User: The target is a MerR family transcriptional regulator from Lactobacillaceae.

Target sequence: MVNDSLITIGQLAKQSNLSIRTLRFYEDKGILSSIRDRNNNRLYDDNAQHWANFVKYLRDSGMGLNDIQHYHQLILQGDATVAERIAILENQKQIIHSEIKAKEEQIKQIDHKLSNYRSEKKGYL

Starting binder sequence: SPMTLEEFRRRADALYEEMQRELAAARESGGRNPSGETLEQIAARYKAEILRLAQQFARENPDSPLGRLLARAR

A model of the two together, with the target as the first chain:
Amino acid sequence: MVNDSLITIGQLAKQSNLSIRTLRFYEDKGILSSIRDRNNNRLYDDNAQHWANFVKYLRDSGMGLNDIQHYHQLILQGDATVAERIAILENQKQIIHSEIKAKEEQIKQIDHKLSNYRSEKKGYL
Amino acid sequence: SPMTLEEFRRRADALYEEMQRELAAARESGGRNPSGETLEQIAARYKAEILRLAQQFARENPDSPLGRLLARAR
């Protein structure tokens, strides 16, 4: 039995550090999927739990919600879209790498400014 | 003419399947292909090809959902 770890929306919110409002919004946008129990309560299996955490990383890296929805729809289409999903994630890695380079350049510019404030005399080191 | 989404998917899936075949063969041969590439290097090479193909699709189809996603800049 693969689904013996079904959890509630409240439990998912705690695990993912996302609000219940955000999780409901994601479901309304087609970014997240739930399973319904006999009483129509939202439950989340292991796949949904891992995906909710991954959505957080994609958002933190700057991916827009419409793009994340698109990626989720590719997931739902199954193995036929794996290569397309690879392309999307490789592209996101390039974006992140470029942002790292930009941040490193920002540090260099600040260091240059700081070097201008050093006195030829003691007391500023 | 511009590459269609269907053509992109067909070619990208072919690269992915070839990657899986090469990885399987390397696993059977001690974790390296005949050129000496590791599993990680093999995967990286194919993933780079898939990305280049996707970027071509995006340039030729800038208004498509995938095209807009891949063209996004920060």

Reply: All the structures and effects discussed here come from computational prediction, not measurement.

User: Does A12Y/Y16M/L66K improve complementarity at the interface with the target?

Reply: No, predicted binding worsens sharply, and the variant has no reliable placement. In the starting binder, A12 and Y16 lie in helix 1, where A12 grazes the target's A83 and Y16 rests on its V82 and I86. L66, in helix 3, lies against the target's H70, E84 and I88. Crowding at 12, a lost ring at 16 or a partly buried charge at 66 could each be responsible. The starting design remains the baseline.

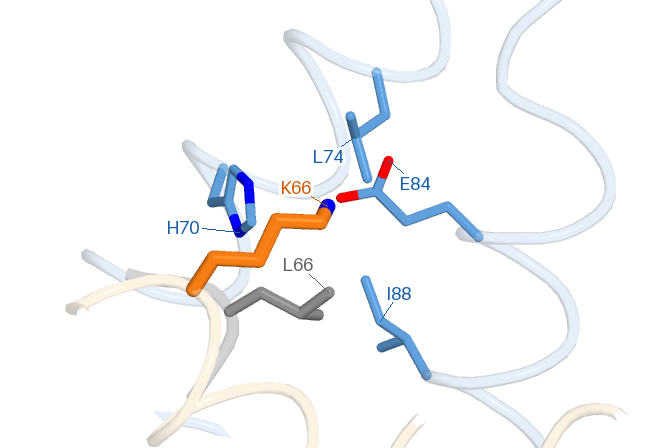
L66K laid onto the baseline's pose near target H70, L74, E84 and I88, with the old side chain gray, the new one orange and the target's residues blue. Throughout, dashed lines are the polar contacts of just the one model drawn; the text follows the consensus of the predictions, so the two can differ.

User: Does the L69A variant hold on to the target more tightly?

Reply: Seemingly not; its predicted grip stays similar. L69 in helix 3 leans on the target's D67, H70 and I88, whereas alanine only brushes these and N91. The binder's P65 picks up contact with target H70, while its L66 and R74 lose contact with target E84 and E99, respectively. The leucine's bulk appears dispensable here, but the change is not kept.

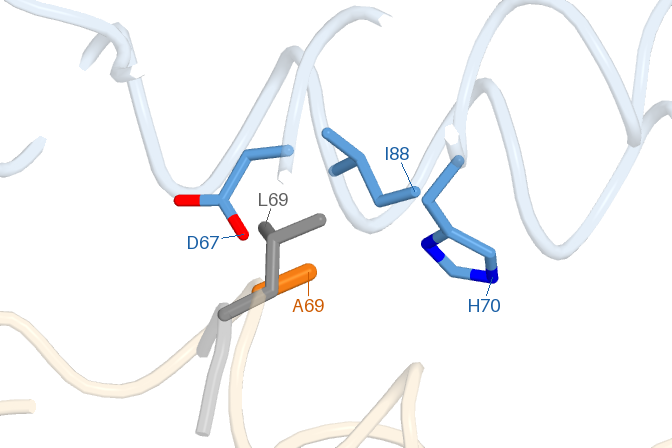
L69A beside target D67, H70 and I88.

User: What does I50P do to binding?

Reply: It greatly weakens predicted binding, leaving no dependable pose. I50 in helix 2 covers a hydrophobic patch formed by the target's A83, I86 and A87. Proline offers less surface and lacks the backbone NH that a helix needs, so it probably disturbs both the packing and the helix. The baseline stands.

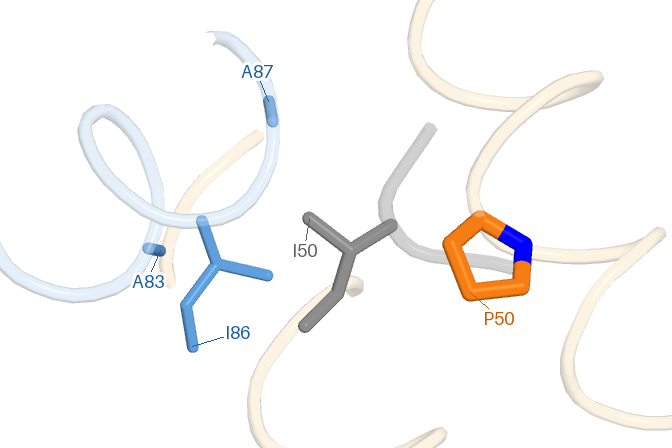
I50P beside target A83, I86 and A87.

User: Briefly: Y16F/L70F/R74H and binding?

Reply: No real effect is predicted. F16 covers the target's V82 and I86 as tyrosine does, suggesting the hydroxyl is unnecessary. In helix 3, the binder's L70 touches target I88 and N91, with a backbone hydrogen bond to N91; F70 instead lies against A87 and N91 without that bond. At the binder's tail, histidine gives up R74's hydrogen bond to the target's G62 backbone and its contacts with I95 and E99. Gains and losses may cancel, and none of the changes is kept.

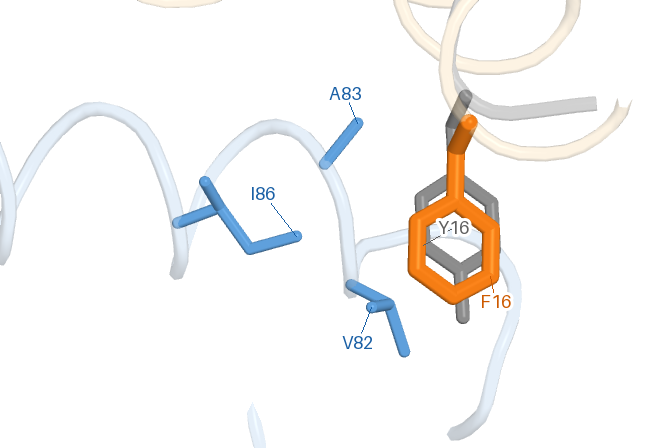
Y16F beside target V82, A83 and I86.

User: Does F8W/L51F/L70A improve complementarity with the target?

Reply: No, computed binding is far worse, with no trustworthy pose. In the baseline, F8 in helix 1 rests on the target's E84, L51 in helix 2 on its E90, N91 and Q94, and L70 on its I88 and N91. The larger rings may not fit, or alanine may leave a gap; this variant cannot separate those possibilities. It is set aside.

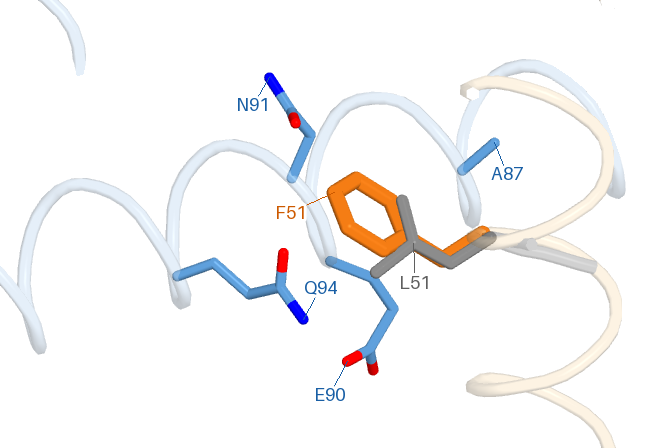
L51F laid onto the baseline's pose near target A87, E90, N91 and Q94.

User: Does the L5Y variant hold on to the target more tightly?

Reply: Seemingly yes, according to the prediction. L5, early in helix 1, has no lasting contact with the target. Tyrosine reaches the target's E84, lying against it and forming a hydrogen bond, which suits a hydroxyl facing a carboxylate. The binder's R9 trades its salt bridge with E84 for a hydrogen bond to the target's A80 backbone. At the far end, binder A73 meets target I95, while binder R74 leaves target E99. The new tyrosine contact plausibly outweighs the losses, and L5Y becomes the baseline.

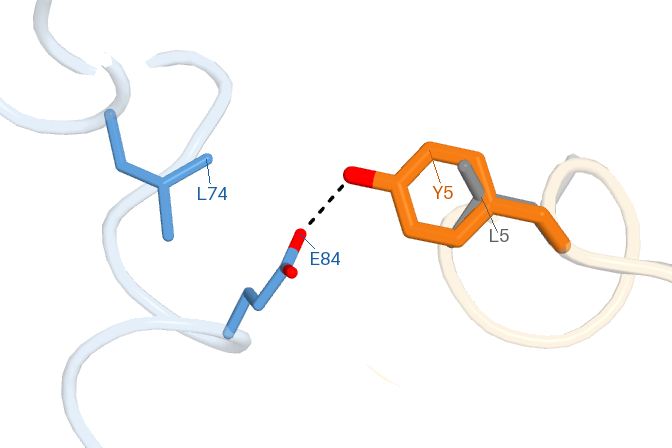
L5Y beside target L74 and E84.

User: What does Y16H do to binding?

Reply: It weakens predicted binding severely. Tyrosine spans the target's V82 and I86, but histidine reaches only V82, and the binder's A73 also loses target I95. Since phenylalanine keeps both contacts in the earlier combination, this patch seems to prefer a large, mostly nonpolar ring to a smaller polar one. Y16 stays.

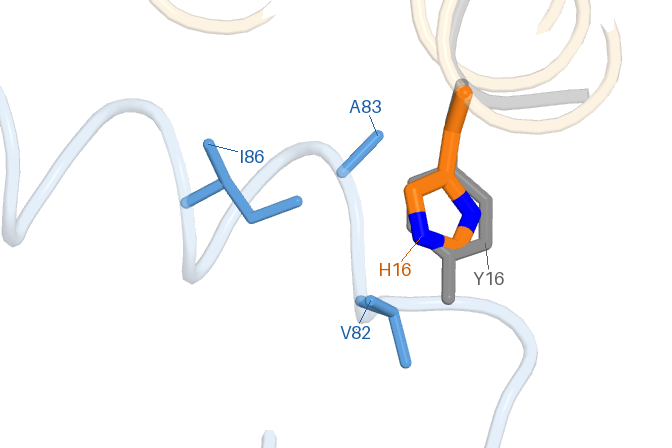
Y16H beside target V82, A83 and I86.

User: Briefly: E17L/K47H/L69I and binding?

Reply: Essentially no effect in the prediction. Binder position 17, in helix 1, has no steady contact either way. In helix 2, H47 keeps the lysine's contacts with target I86 and E90 and adds a hydrogen bond to E90. I69 touches target H70 as well as the D67 and I88 that leucine touches in this baseline. Binder I50 gains target A83, while binder R9 loses its bond to target A80. The extra contacts bring no net benefit, so the baseline is unchanged.

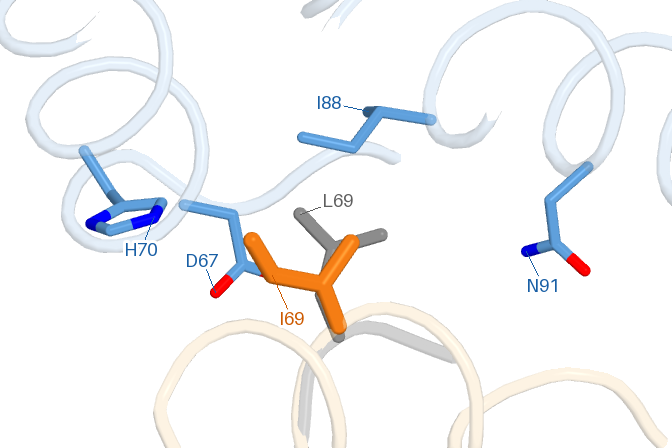
L69I beside target D67, H70, I88 and N91.

User: Does L70F on its own improve complementarity with the target?

Reply: No, modelled binding worsens sharply. In this baseline the binder's L70 rests only on the target's N91. Phenylalanine spreads across A87, I88 and N91, but the binder's L66 loses its hold on I88. The ring may be displacing a useful neighbor, although the contacts alone hardly explain so large a drop. The change is not kept.

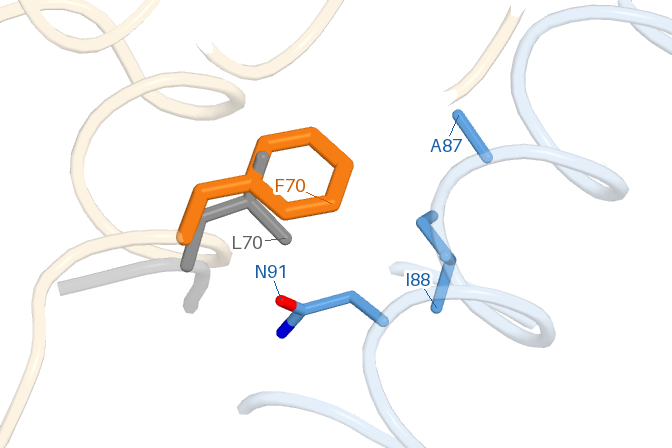
L70F beside target A87, I88 and N91.

User: Does the A54Q variant hold on to the target more tightly?

Reply: Seemingly not; its predicted grip loosens drastically, and no convincing pose emerges. A54 in helix 2 just grazes the target's A87. Two facing alanines can let helices approach closely, so a longer, polar glutamine probably has no room. A54 stays.

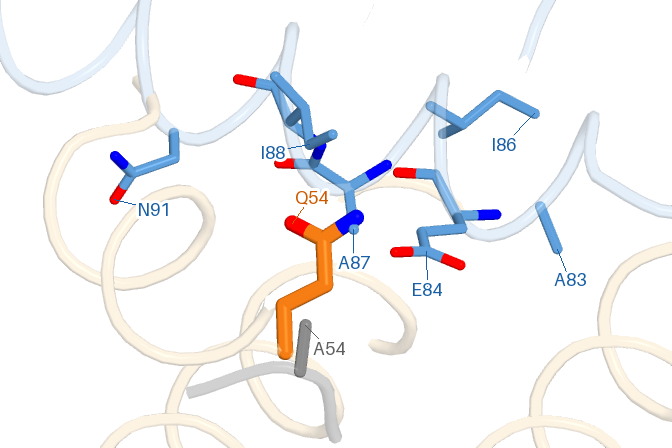
A54Q laid onto the baseline's pose near target A83, E84, I86, A87, I88 and N91.

User: What does L66N do to binding?

Reply: It greatly weakens computed binding, again without a reliable pose. The binder's L66 sits against the target's E84 and I88. Asparagine is shorter, polar and less suited to a helix, so it likely cannot replace that hydrophobic packing. The earlier variant containing L66K fits this reading, and L66 stays.

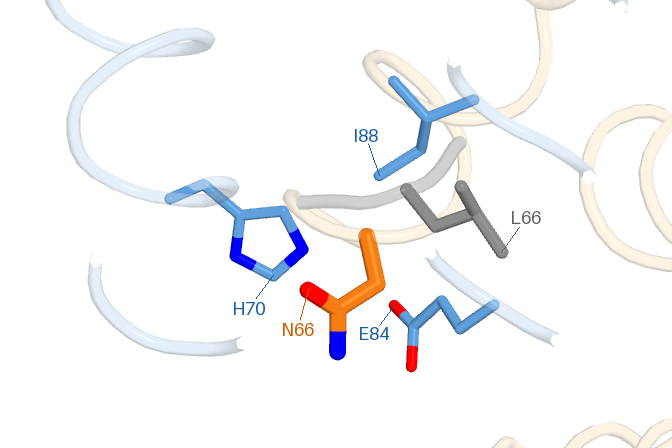
L66N laid onto the baseline's pose near target H70, E84 and I88.

User: Briefly: D13N/L69M/R72W and binding?

Reply: It improves predicted binding. D13 in helix 1 only skims the target's A80 and A83, whereas asparagine, whose amide can donate a hydrogen bond, bonds to the A80 backbone as the binder's R9 lets go of it. Flexible M69 adds target H70 to the leucine's D67 and I88, and binder I50 gains target A83. In helix 3, R72 grazes target G62, while W72 finds no steady partner. No single change can be credited, and all three enter the baseline.

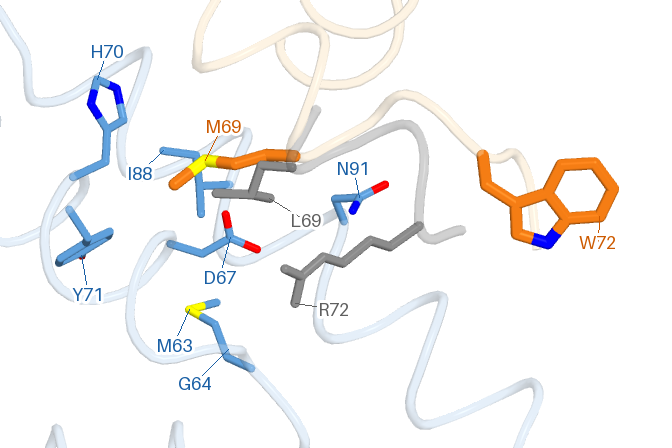
L69M and R72W with target M63, G64, D67, H70, Y71, I88 and N91.

User: Does L70F improve complementarity on this baseline?

Reply: Yes, predicted binding improves. The binder's F70 adds target A87 to the leucine's contact with N91, and this time does not take I88 from the binder's L66. Its neighbors also engage: M69 makes a backbone hydrogen bond to target N91, and W72 bonds to N91 and lies against Q94. The same change is strongly unfavorable before D13N/L69M/R72W, so its value depends on context, perhaps on how M69 and W72 let helix 3 settle. L70F joins the baseline.

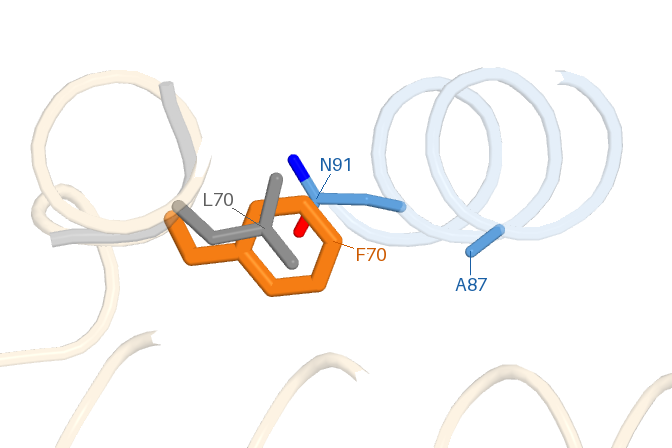
L70F beside target A87 and N91.

User: Does the N13R/L51R/F70Y variant hold on to the target more tightly?

Reply: Seemingly not; its modelled grip loosens a great deal. R13 touches the target's A80 but loses the asparagine's hydrogen bond. R51 keeps target E90 and Q94 but drops N91. Y70 lies against target A87 and I88, with a backbone bond to N91. The binder's R9 regains its salt bridge with target E84, while its Y5 loses E84 entirely and its P65 leaves target H70. Losing the Y5 and N13 bonds may matter, but the cause cannot be pinned on one change. The baseline stands.

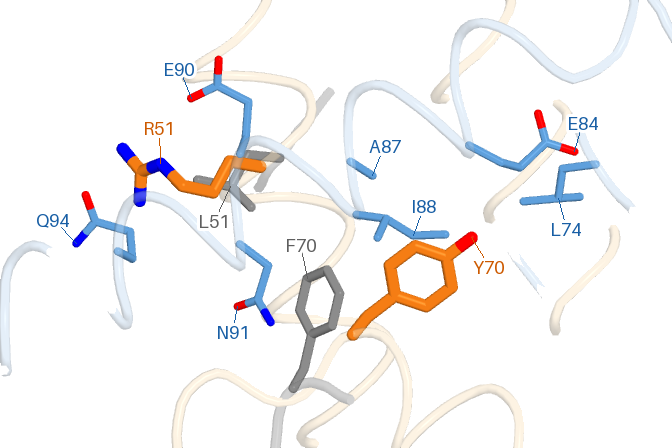
L51R and F70Y with target L74, E84, A87, I88, E90, N91 and Q94.

User: What does F8L do to binding?

Reply: It weakens predicted binding. The binder's F8 rests on the target's E84, and the smaller leucine makes no lasting contact. Binder F70 gains target I88, while binder M69 loses its backbone bond to target N91. The ring probably both covers E84 and helps position helix 3, so F8 stays.

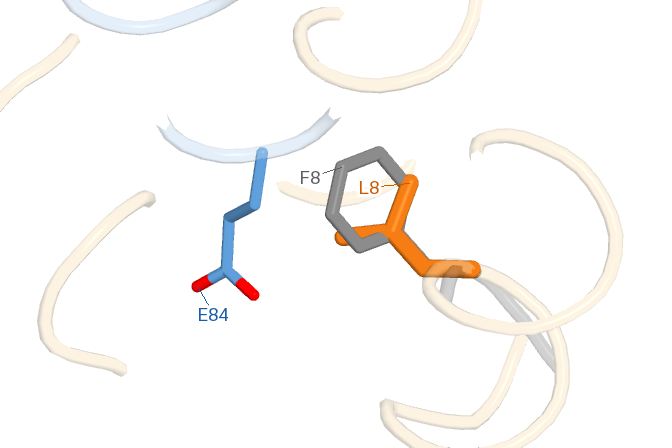
F8L beside target E84.

User: Briefly: K47Y/P65H/L66M and binding?

Reply: It badly impairs computed binding. Y47 keeps the contacts with target I86 and E90, though without lysine's positive charge near that glutamate. H65, in helix 3, touches target H70 as proline does. M66 shifts to H70, abandoning the leucine's contacts with target E84 and I88, which the binder's R9 and F70 pick up, respectively. Given L66N, position 66 is a reasonable suspect, but it is not isolated here. None of the changes is kept.

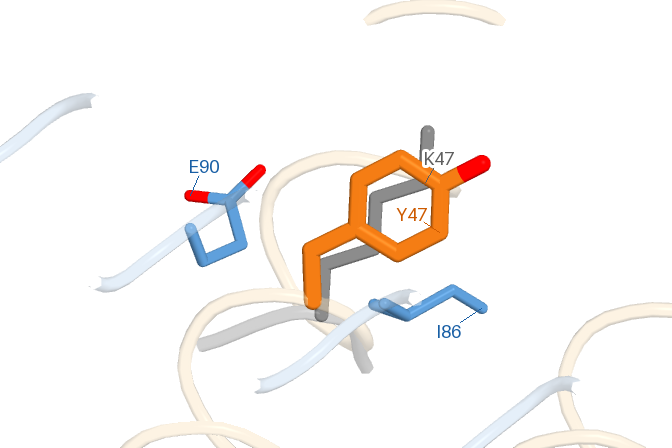
K47Y beside target I86 and E90.

User: Which design comes out best overall?

Reply: The one carrying L5Y/D13N/L69M/L70F/R72W. It is predicted to bind far better than the start, with a confidently modelled interface.

Final binder sequence: SPMTYEEFRRRANALYEEMQRELAAARESGGRNPSGETLEQIAARYKAEILRLAQQFARENPDSPLGRMFAWAR

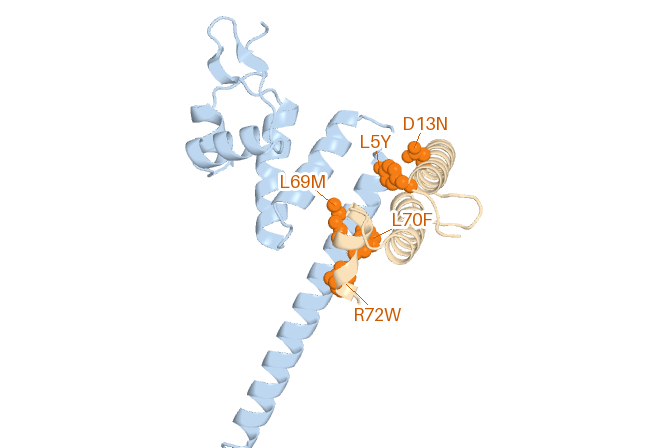
The whole final complex, with the target pale blue, the binder pale orange and the side chains that differ from the start shown as orange spheres.

User: What does this target want from a binder?

Reply: The predictions favor close packing along the target's helix from V82 to S98, supported by hydrogen bonds. In binder helix 1, that means aromatic Y5 and F8 at target E84, N13 bonding to the target's A80 backbone, and a large ring at 16 over target V82 and I86. In helix 2, they favor hydrophobic I50 over target A83 and A87 and a small residue at 54, with K47 and L51 lying near target E90 and Q55 bonding to target Q94.

In helix 3, they favor leucine at 66 against target E84 and I88. Position 69 is more tolerant, while phenylalanine at 70 helps only in the design already carrying N13, M69 and W72, where W72 ends up bonding to target N91 and covering Q94, I95 and S98.

The predictions argue against proline at 50, glutamine at 54, polar replacements at 16 or 66 and a smaller side chain at 8. They also caution against assuming that extra contacts mean tighter binding, or that a change behaves the same in every background.